Substitutions in a nanobody against a bacterial HTH cro/C1-type domain-containing protein

Our target is a bacterial HTH cro/C1-type domain-containing protein: MAYTLNMTPTALKTWRKRNSYSQGRLAKILGVIPLTVSRWERGVRVIPSFLHLALRCLELEGGELKARVRKRKRR

Our starting nanobody, numbered sequentially along the chain: QVQLVESGGGLVQAGGSLRLSCAASGRTSSIAIVGWFRQAPGKEREIVGAIVWKGTDTYYADSVRGRVTISRDYAQNTVYLQMNSLKPEDTAVYYCAAYTPGRLPIDNFNKAPQYWGQGTQVTVSS

In silico complex, binder last:
């Protein structure tokens, strides 16, 4: 049923890599430990029902975060 | 800081429709997600649905799916909750609430949104 579908472990891993996040960096942004992201991607922990909205917000804001990381590296 | 003000509540007959508005002001660029919540007497507050502030992605709770639509007026910084086919069990105080990028929700049971409106009463009579 479409209303009960959560993001799949494969979709999360694909999304994370496409957006250039390590498990550790994504975990920090979401306020979880890196092991939690690993467990989601391995399918051993249920992916939360709101996660897709949070990830969409990161896509819309992601250019700013990536730009801030690049500026720190240039220093 | 963000201020949220709900409006559009009232008394409506079962089977009727109602549109609630949530007007946002202040630092609205800091809003990531707007959620609609409701609380009936003697019950816990529950999510109705949510919308990404800078996009169109939405979420609806199973209890209201197919009967509600959340939309946004970008020019007026307003989020709407359109409710159709109202039932007496939809009687509640309806709240809008805002999440910020630093505290994005990852579950329906995440910590409370950072900003809340005062609520608007919806009463559905049989």
């Amino acid at each position: 049923m479409a209303y009960t579908l959560n993001m799949t472990p494969t979709a999360l891993k694909t999304w994370r890599k496409r957006n250039s996040y390590s498990q550790g960096r994504l975990a920090k942004i979401l306020g979880v430990i890196p092991l939690t992201v690993s467990r989601w991607e391995r399918g051993v922990r249920v992916i939360p029902s709101f996660l897709h909205l949070a990830l969409r917000c990161l896509e819309l804001e992601g250019g700013e975060l990536k730009a801030r990381v690049r500026k720190r590296k240039r220093r | 800081q963000v201020q949220l003000v709900e409006s559009g509540g009232g008394l409506v007959q079962a089977g009727g429709s109602l549109r609630l508005s949530c007007a946002a002001s202040g630092r609205t660029s800091s809003i990531a997600i707007v959620g609609w919540f409701r609380q009936a007497p003697g019950k816990e507050r529950e999510i109705v649905g949510a919308i990404v502030w800078k996009g169109t992605d939405t979420y609806y709770a199973d209890s209201v799916r197919g009967r509600v639509t959340i939309s946004r007026d970008y020019a007026q910084n307003t989020v709407y909750l359109q409710m159709n086919s109202l039932k007496p069990e939809d009687t509640a105080v309806y709240y809008c609430a805002a999440y910020t990028p630093g505290r994005l929700p990852i579950d329906n049971f995440n910590k409370a949104p950072q900003y809340w409106g005062q609520g608007t009463q919806v009463t559905v009579s049989s």

Nobody has measured binding here; every structure and outcome is a computed prediction.

We begin with p.Asn108Val in the binder's CDR3, where asparagine only grazes the target's Phe50. It would seem that this leaves predicted affinity about where it was. Valine finds no lasting contact, although the binder's Ala50 now rests against Phe50. The position probably contributes little, and the starting sequence remains our working design.

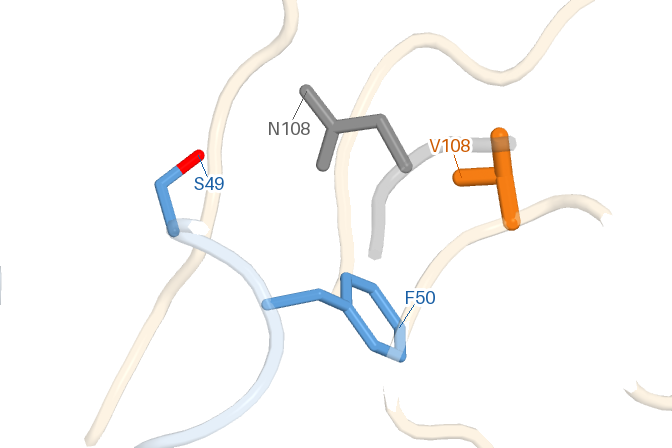
Here is p.Asn108Val beside target Ser49 and Phe50, with the old side chain gray, the new one orange and target residues blue. In every panel, a dashed line is a polar contact in that particular model; only those that persist from model to model count as bonds in the text.

Next comes p.Leu104Val. This CDR3 leucine lies against Ala54, Cys57 and Leu58 on a target helix. What is modeled is a shorter side chain, and it appears to impair binding. Valine keeps only Ala54, and new contacts elsewhere, including a backbone hydrogen bond from binder Ile106 to target Leu30, do not compensate. The patch seems to need leucine's reach, so we keep it.

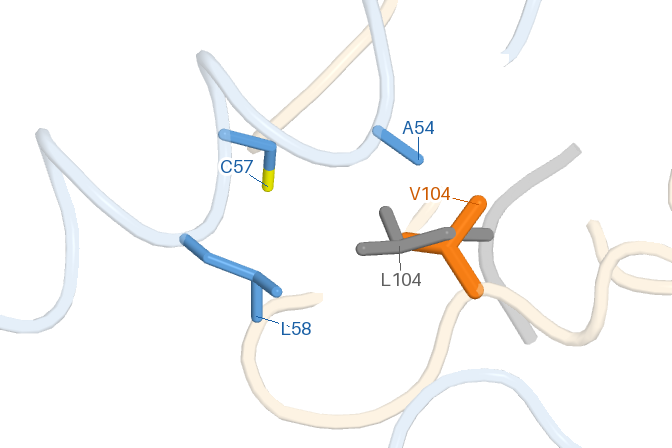
The substitution p.Leu104Val is shown with target Ala54, Cys57 and Leu58.

Round three is p.Ala50Gly + p.Leu104Ile + p.Asn108Ile. Ala50 in CDR2 brushes the target's Leu53, Leu104 covers that helical patch, and Asn108 skims Phe50. Honestly, this mutant looks like a step backward in the prediction. It has no reliable placement on the target. Isoleucine branches near the backbone, as valine does, and may suit 104 poorly, but we cannot separate the substitutions.

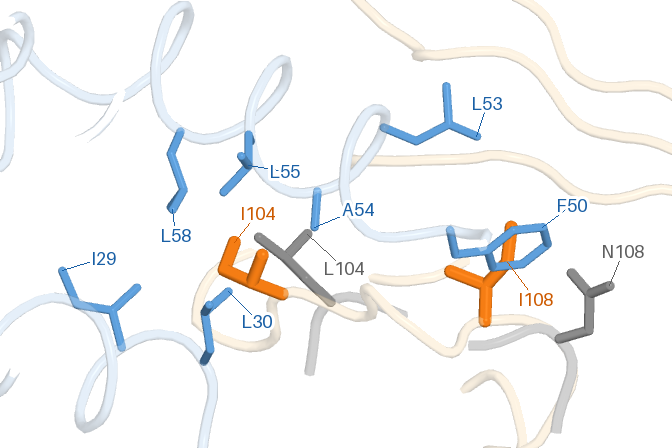
With the variant laid onto the earlier design's pose, p.Leu104Ile + p.Asn108Ile appear near target Leu30, Phe50, Ala54 and Leu58.

Now to CDR1 for p.Ala32Tyr, where alanine just reaches the target's Cys57. If this is engineered into the binder, the target is predicted to find it a looser partner. Tyrosine lies against Cys57 and Glu61, so it adds contact, and the contacts alone don't explain the loss. Alanine stays.

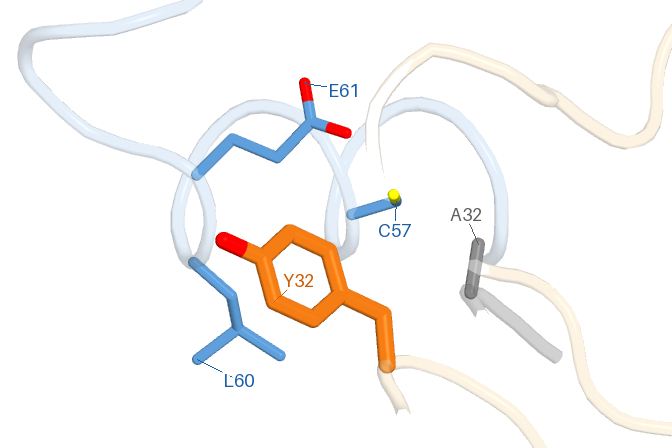
This view places p.Ala32Tyr by target Cys57, Leu60 and Glu61.

Then we have p.Lys54Tyr + p.Tyr99Phe + p.Ile106Tyr. Lys54 in CDR2 forms a salt bridge with target Glu61. In CDR3, Tyr99 has no persistent target contact, while Ile106 nestles among the target's Leu30, Trp40 and Leu51. It would seem that the combination lowers predicted affinity. No dependable complex emerges. Losing the charge pair or crowding a hydrophobic pocket could each be responsible, and we leave all three behind.

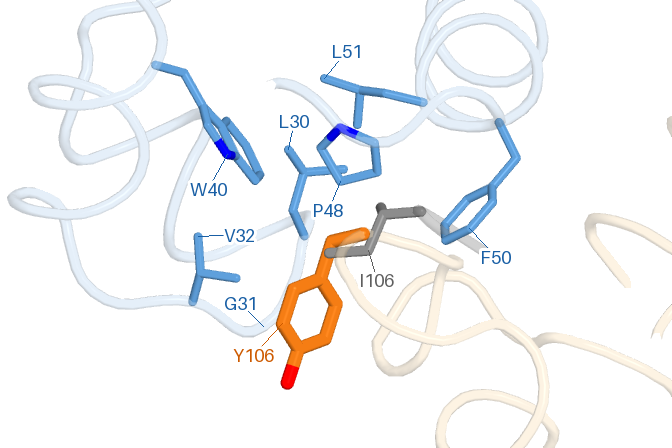
Target Leu30, Trp40, Phe50 and Leu51 surround p.Ile106Tyr.

Round six is p.Asp107Tyr, at a CDR3 aspartate in faint contact with the target's Pro48 and Phe50. The modeled substitution appears to leave binding essentially unaffected. Yet tyrosine lies against Val32, Trp40, Arg45 and Pro48, and hydrogen bonds to Trp40 and Arg45. Perhaps the cost of burying polar groups offsets those gains. The working design is unchanged.

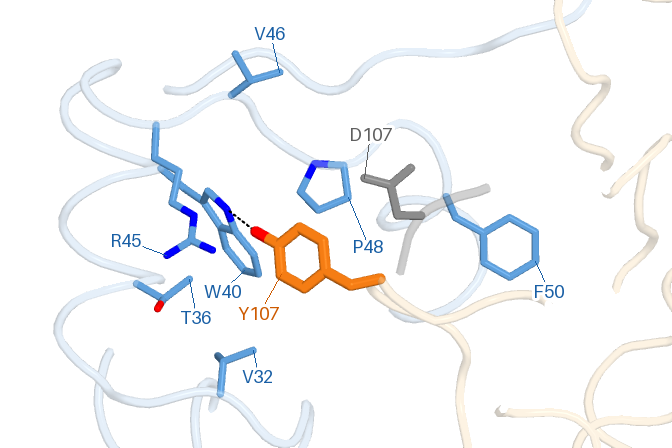
We see p.Asp107Tyr with target Val32, Trp40, Arg45 and Pro48.

We return to the binder's Ala32, at the edge of target Cys57, with p.Ala32Pro. Honestly, the modeled mutant looks like a setback. Proline touches Cys57 just as lightly, while binder Tyr59 picks up target Ser49 and binder Ile106 picks up Phe50. Nothing there accounts for the drop, though proline might restrict the CDR1 backbone. We set it aside.

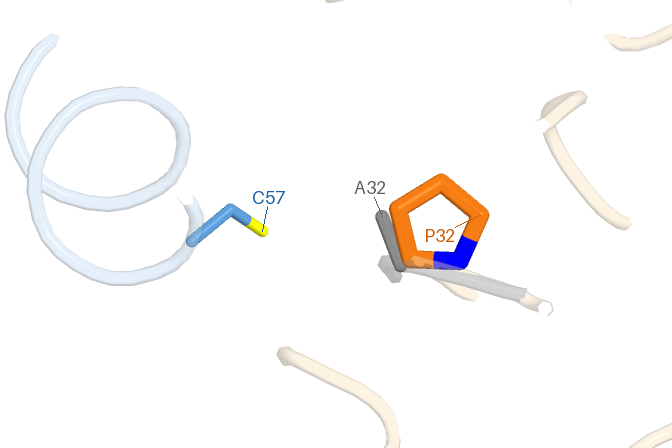
Here p.Ala32Pro sits next to target Cys57.

Round eight combines p.Val52Ile + p.Gly55Ser + p.Asp107Asn. In CDR2, Val52 sits against the target's Leu53, Arg56 and Cys57, and Gly55 grazes Leu60; Asp107 brushes Pro48 and Phe50. With these built in, the target is expected to find the binder a looser partner. The placement becomes uncertain. Extra bulk in a snug part of CDR2 is one possibility, but no single substitution can be blamed, and none is kept.

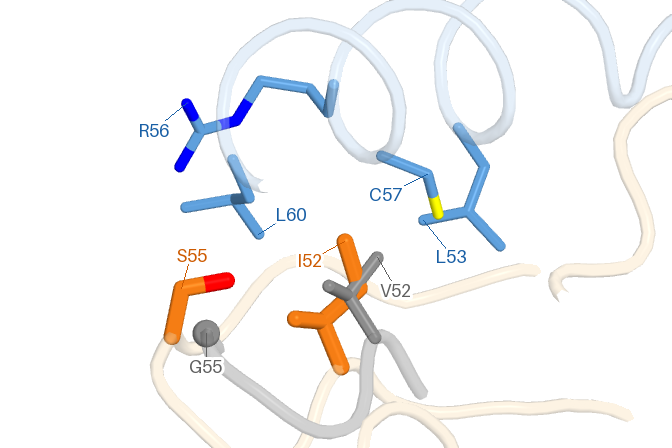
The pair p.Val52Ile + p.Gly55Ser is drawn with target Leu53, Arg56, Cys57 and Leu60.

Now consider p.Ile33Val, at a CDR1 isoleucine that presses on the target's Leu53 and Cys57. It would seem that this leaves computed affinity lower. Valine loses Leu53 and scarcely reaches Cys57. The missing carbon probably opens a gap against the helix, so isoleucine stays.

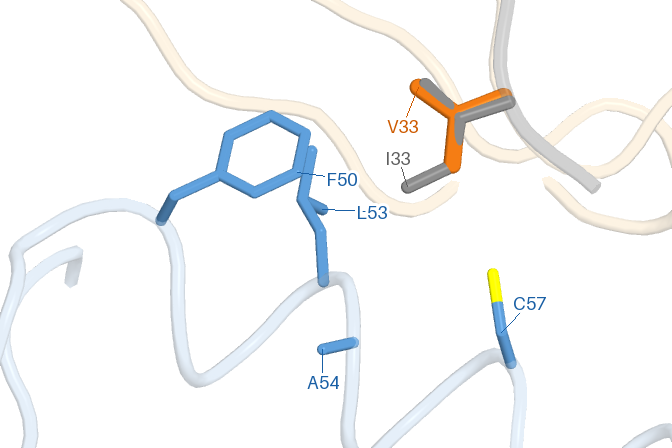
The substitution p.Ile33Val faces target Leu53, Ala54 and Cys57.

Round ten is p.Lys54Met + p.Asp57Ser + p.Asn108Thr. Lys54 pairs with target Glu61, Asp57 in CDR2 lies against target Arg56 in another salt bridge, and Asn108 skims Phe50. What is modeled here appears to impair binding severely. No convincing pose is found. Removing both salt bridges is a plausible cause, though their separate contributions are unknown. We discard the set.

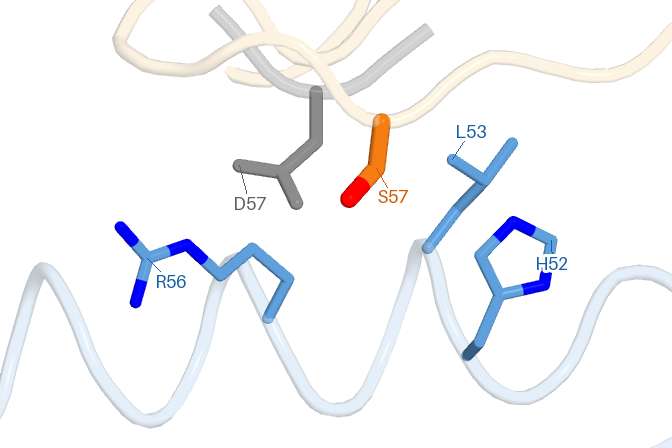
Shown is p.Asp57Ser near target His52, Leu53 and Arg56.

Next is p.Ala32Asn, again replacing the alanine that brushes target Cys57. Honestly, this looks like a predicted step down. Asparagine rests on Cys57 and hydrogen bonds to Glu61, to no benefit. Aromatic, cyclic and polar replacements have all fared worse, suggesting that alanine's small size or backbone preference suits this loop. It remains.

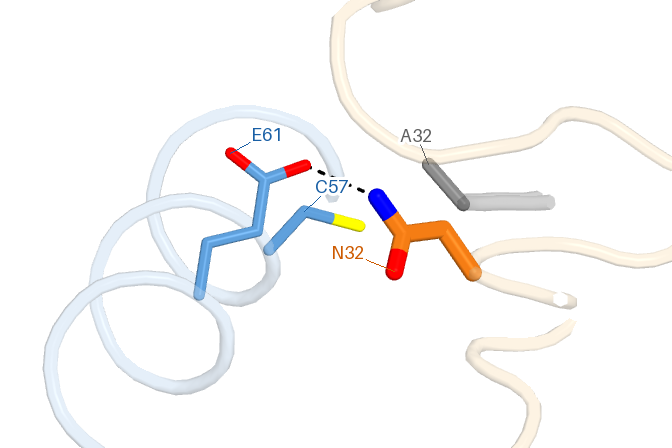
Target Cys57 and Glu61 accompany p.Ala32Asn.

Round twelve is p.Gly55Ala, at the CDR2 glycine just within reach of target Leu60. If we engineer this in, the target is predicted to find a tighter partner. Alanine lightly touches Arg56 and Leu60. Elsewhere, binder Tyr59 gains Ser49, and binder Ile106 gains Phe50 and a backbone hydrogen bond to Leu30. Those contacts also appeared in weaker variants, so the likelier explanation is that the methyl group steadies the loop or fills a small space. This becomes the working design.

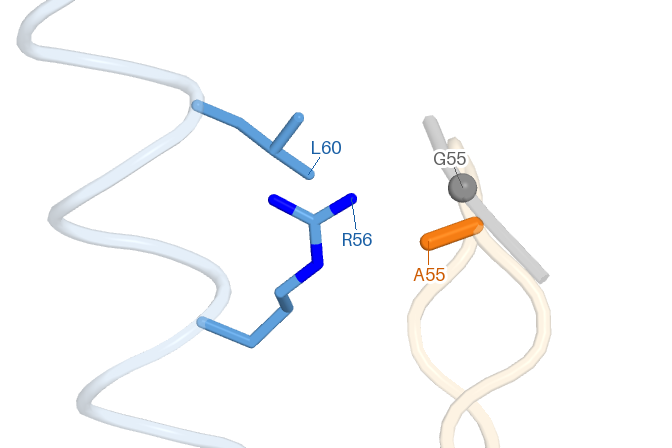
Here p.Gly55Ala lies beside target Arg56 and Leu60.

Now p.Tyr59Leu, in CDR2, where the ring lies over the target's Ser49, Phe50 and Leu53. It would seem that this reduces predicted affinity. Leucine keeps those neighbors and adds Tyr3, but binder Ile106 loses Pro48 and its hydrogen bond to Leu30. The flat ring may help seat the whole binder, and we retain it.

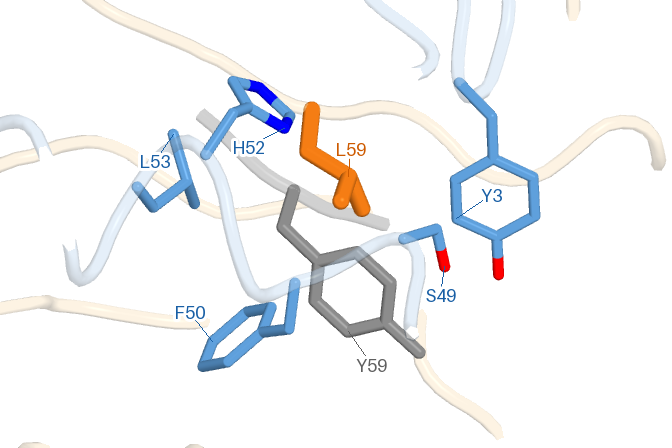
We see p.Tyr59Leu among target Tyr3, Ser49, Phe50 and Leu53.

Round fourteen is p.Ala55Ile, replacing our new alanine and its light touch on target Arg56 and Leu60. In the model, it appears to impair binding greatly. Isoleucine presses against both, but binder Val52 loses Arg56, and Ile106 again loses Pro48 and its bond to Leu30. There seems to be room for a methyl group, while a branched chain pushes the binder out of position. Alanine stays.

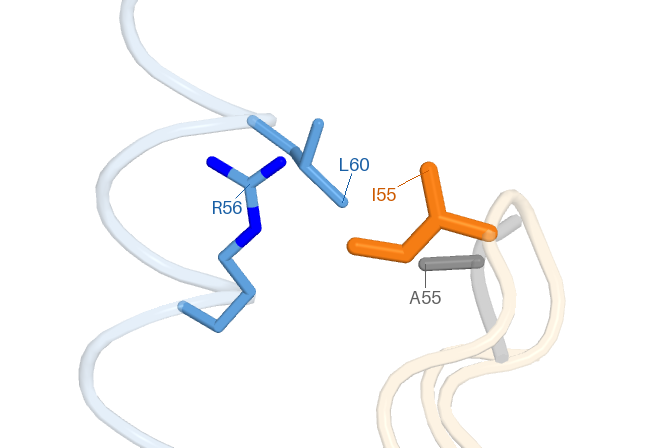
This view shows p.Ala55Ile against target Arg56 and Leu60.

Then comes p.Ile106Val. In the working design, this isoleucine contacts the target's Leu30, Trp40, Pro48, Phe50 and Leu51, and its backbone hydrogen bonds to Leu30. Honestly, the mutant looks like a predicted improvement. Valine keeps only its packing against Leu30 and Trp40, so the contacts don't explain the gain. A smaller side chain may simply fit with less strain. We carry it forward.

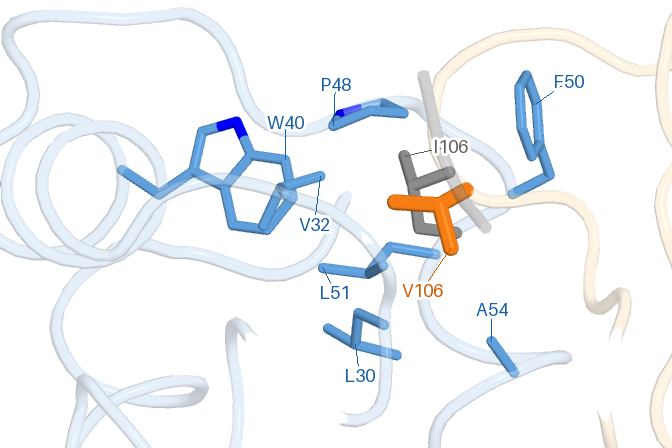
The substitution p.Ile106Val is shown amid target Leu30, Trp40, Pro48, Phe50 and Leu51.

Round sixteen is p.Pro101Leu + p.Asp107Tyr + p.Pro113Ala, all in CDR3. Pro101 grazes target Glu61, Asp107 brushes Pro48 and Phe50, and Pro113 has no stable target contact. With these engineered in, the target is expected to find a tighter partner. Leu101 lies against Cys57 and Glu61, while Tyr107 rests on Trp40 and Pro48 and hydrogen bonds to Trp40 and Arg45. Ala113 stays clear of the target. Binder Val106 also regains Leu51, and binder Phe109 meets Leu53. Removing the prolines may let the loop settle, but tyrosine alone was neutral in the starting design, and credit belongs to the set. We keep all three.

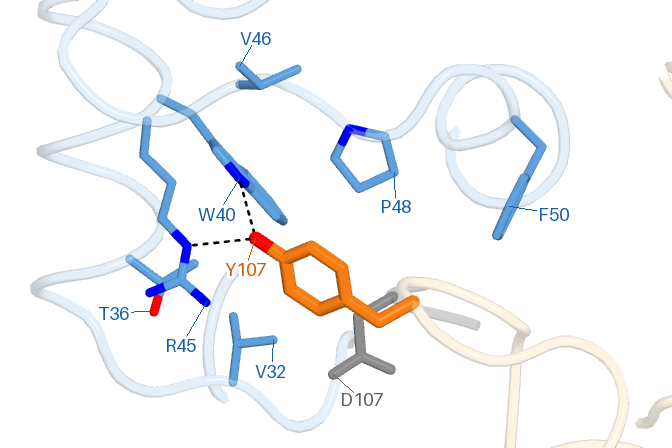
Here p.Asp107Tyr is drawn with target Trp40, Arg45, Pro48 and Phe50.

The best design overall carries p.Gly55Ala + p.Pro101Leu + p.Ile106Val + p.Asp107Tyr + p.Pro113Ala, and is predicted to bind far better than the start, with a confidently modeled interface: QVQLVESGGGLVQAGGSLRLSCAASGRTSSIAIVGWFRQAPGKEREIVGAIVWKATDTYYADSVRGRVTISRDYAQNTVYLQMNSLKPEDTAVYYCAAYTLGRLPVYNFNKAAQYWGQGTQVTVSS

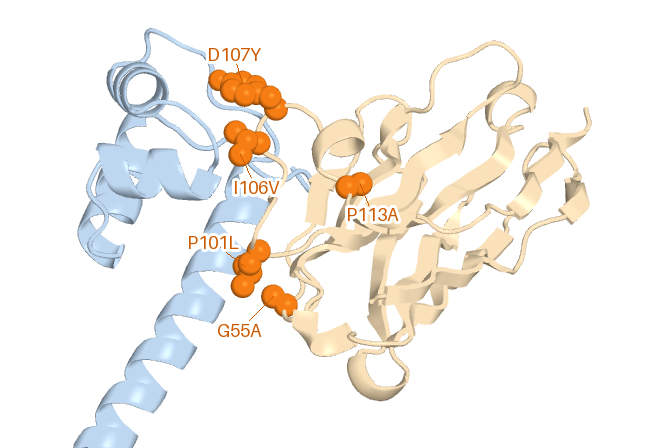
The whole final complex has the target in pale blue, the binder in pale orange and the side chains that differ from the start as orange spheres.

So what does this target want? The predictions favor closely fitted hydrophobic side chains along its helix from Leu53 to Leu58, supplied by binder Ile33, Val52 and Leu104. Keep the full reach of Ile33 and Leu104, and keep the Tyr59 ring over the target's Ser49, Phe50 and Leu53, with binder Pro105 and Phe109 also against Phe50. The pocket formed by target Leu30, Trp40 and Leu51 prefers valine to isoleucine at binder position 106.

Around that core, the predictions support keeping binder Asp57 paired with target Arg56, though it was never changed alone. The same caveat applies to keeping Lys54, whose salt bridge is not among the final contacts. Binder Leu101 and Tyr107 extend the interface toward target Glu61 and Arg45, and are favored as a set with Ala113.

Binder positions 32 and 55 do best as alanine. Avoid bulk at either, avoid proline at 32, and avoid giving up both starting salt bridges at once. Above all, be wary of adding contacts for their own sake, because in these predictions a larger side chain often touches more and fares no better.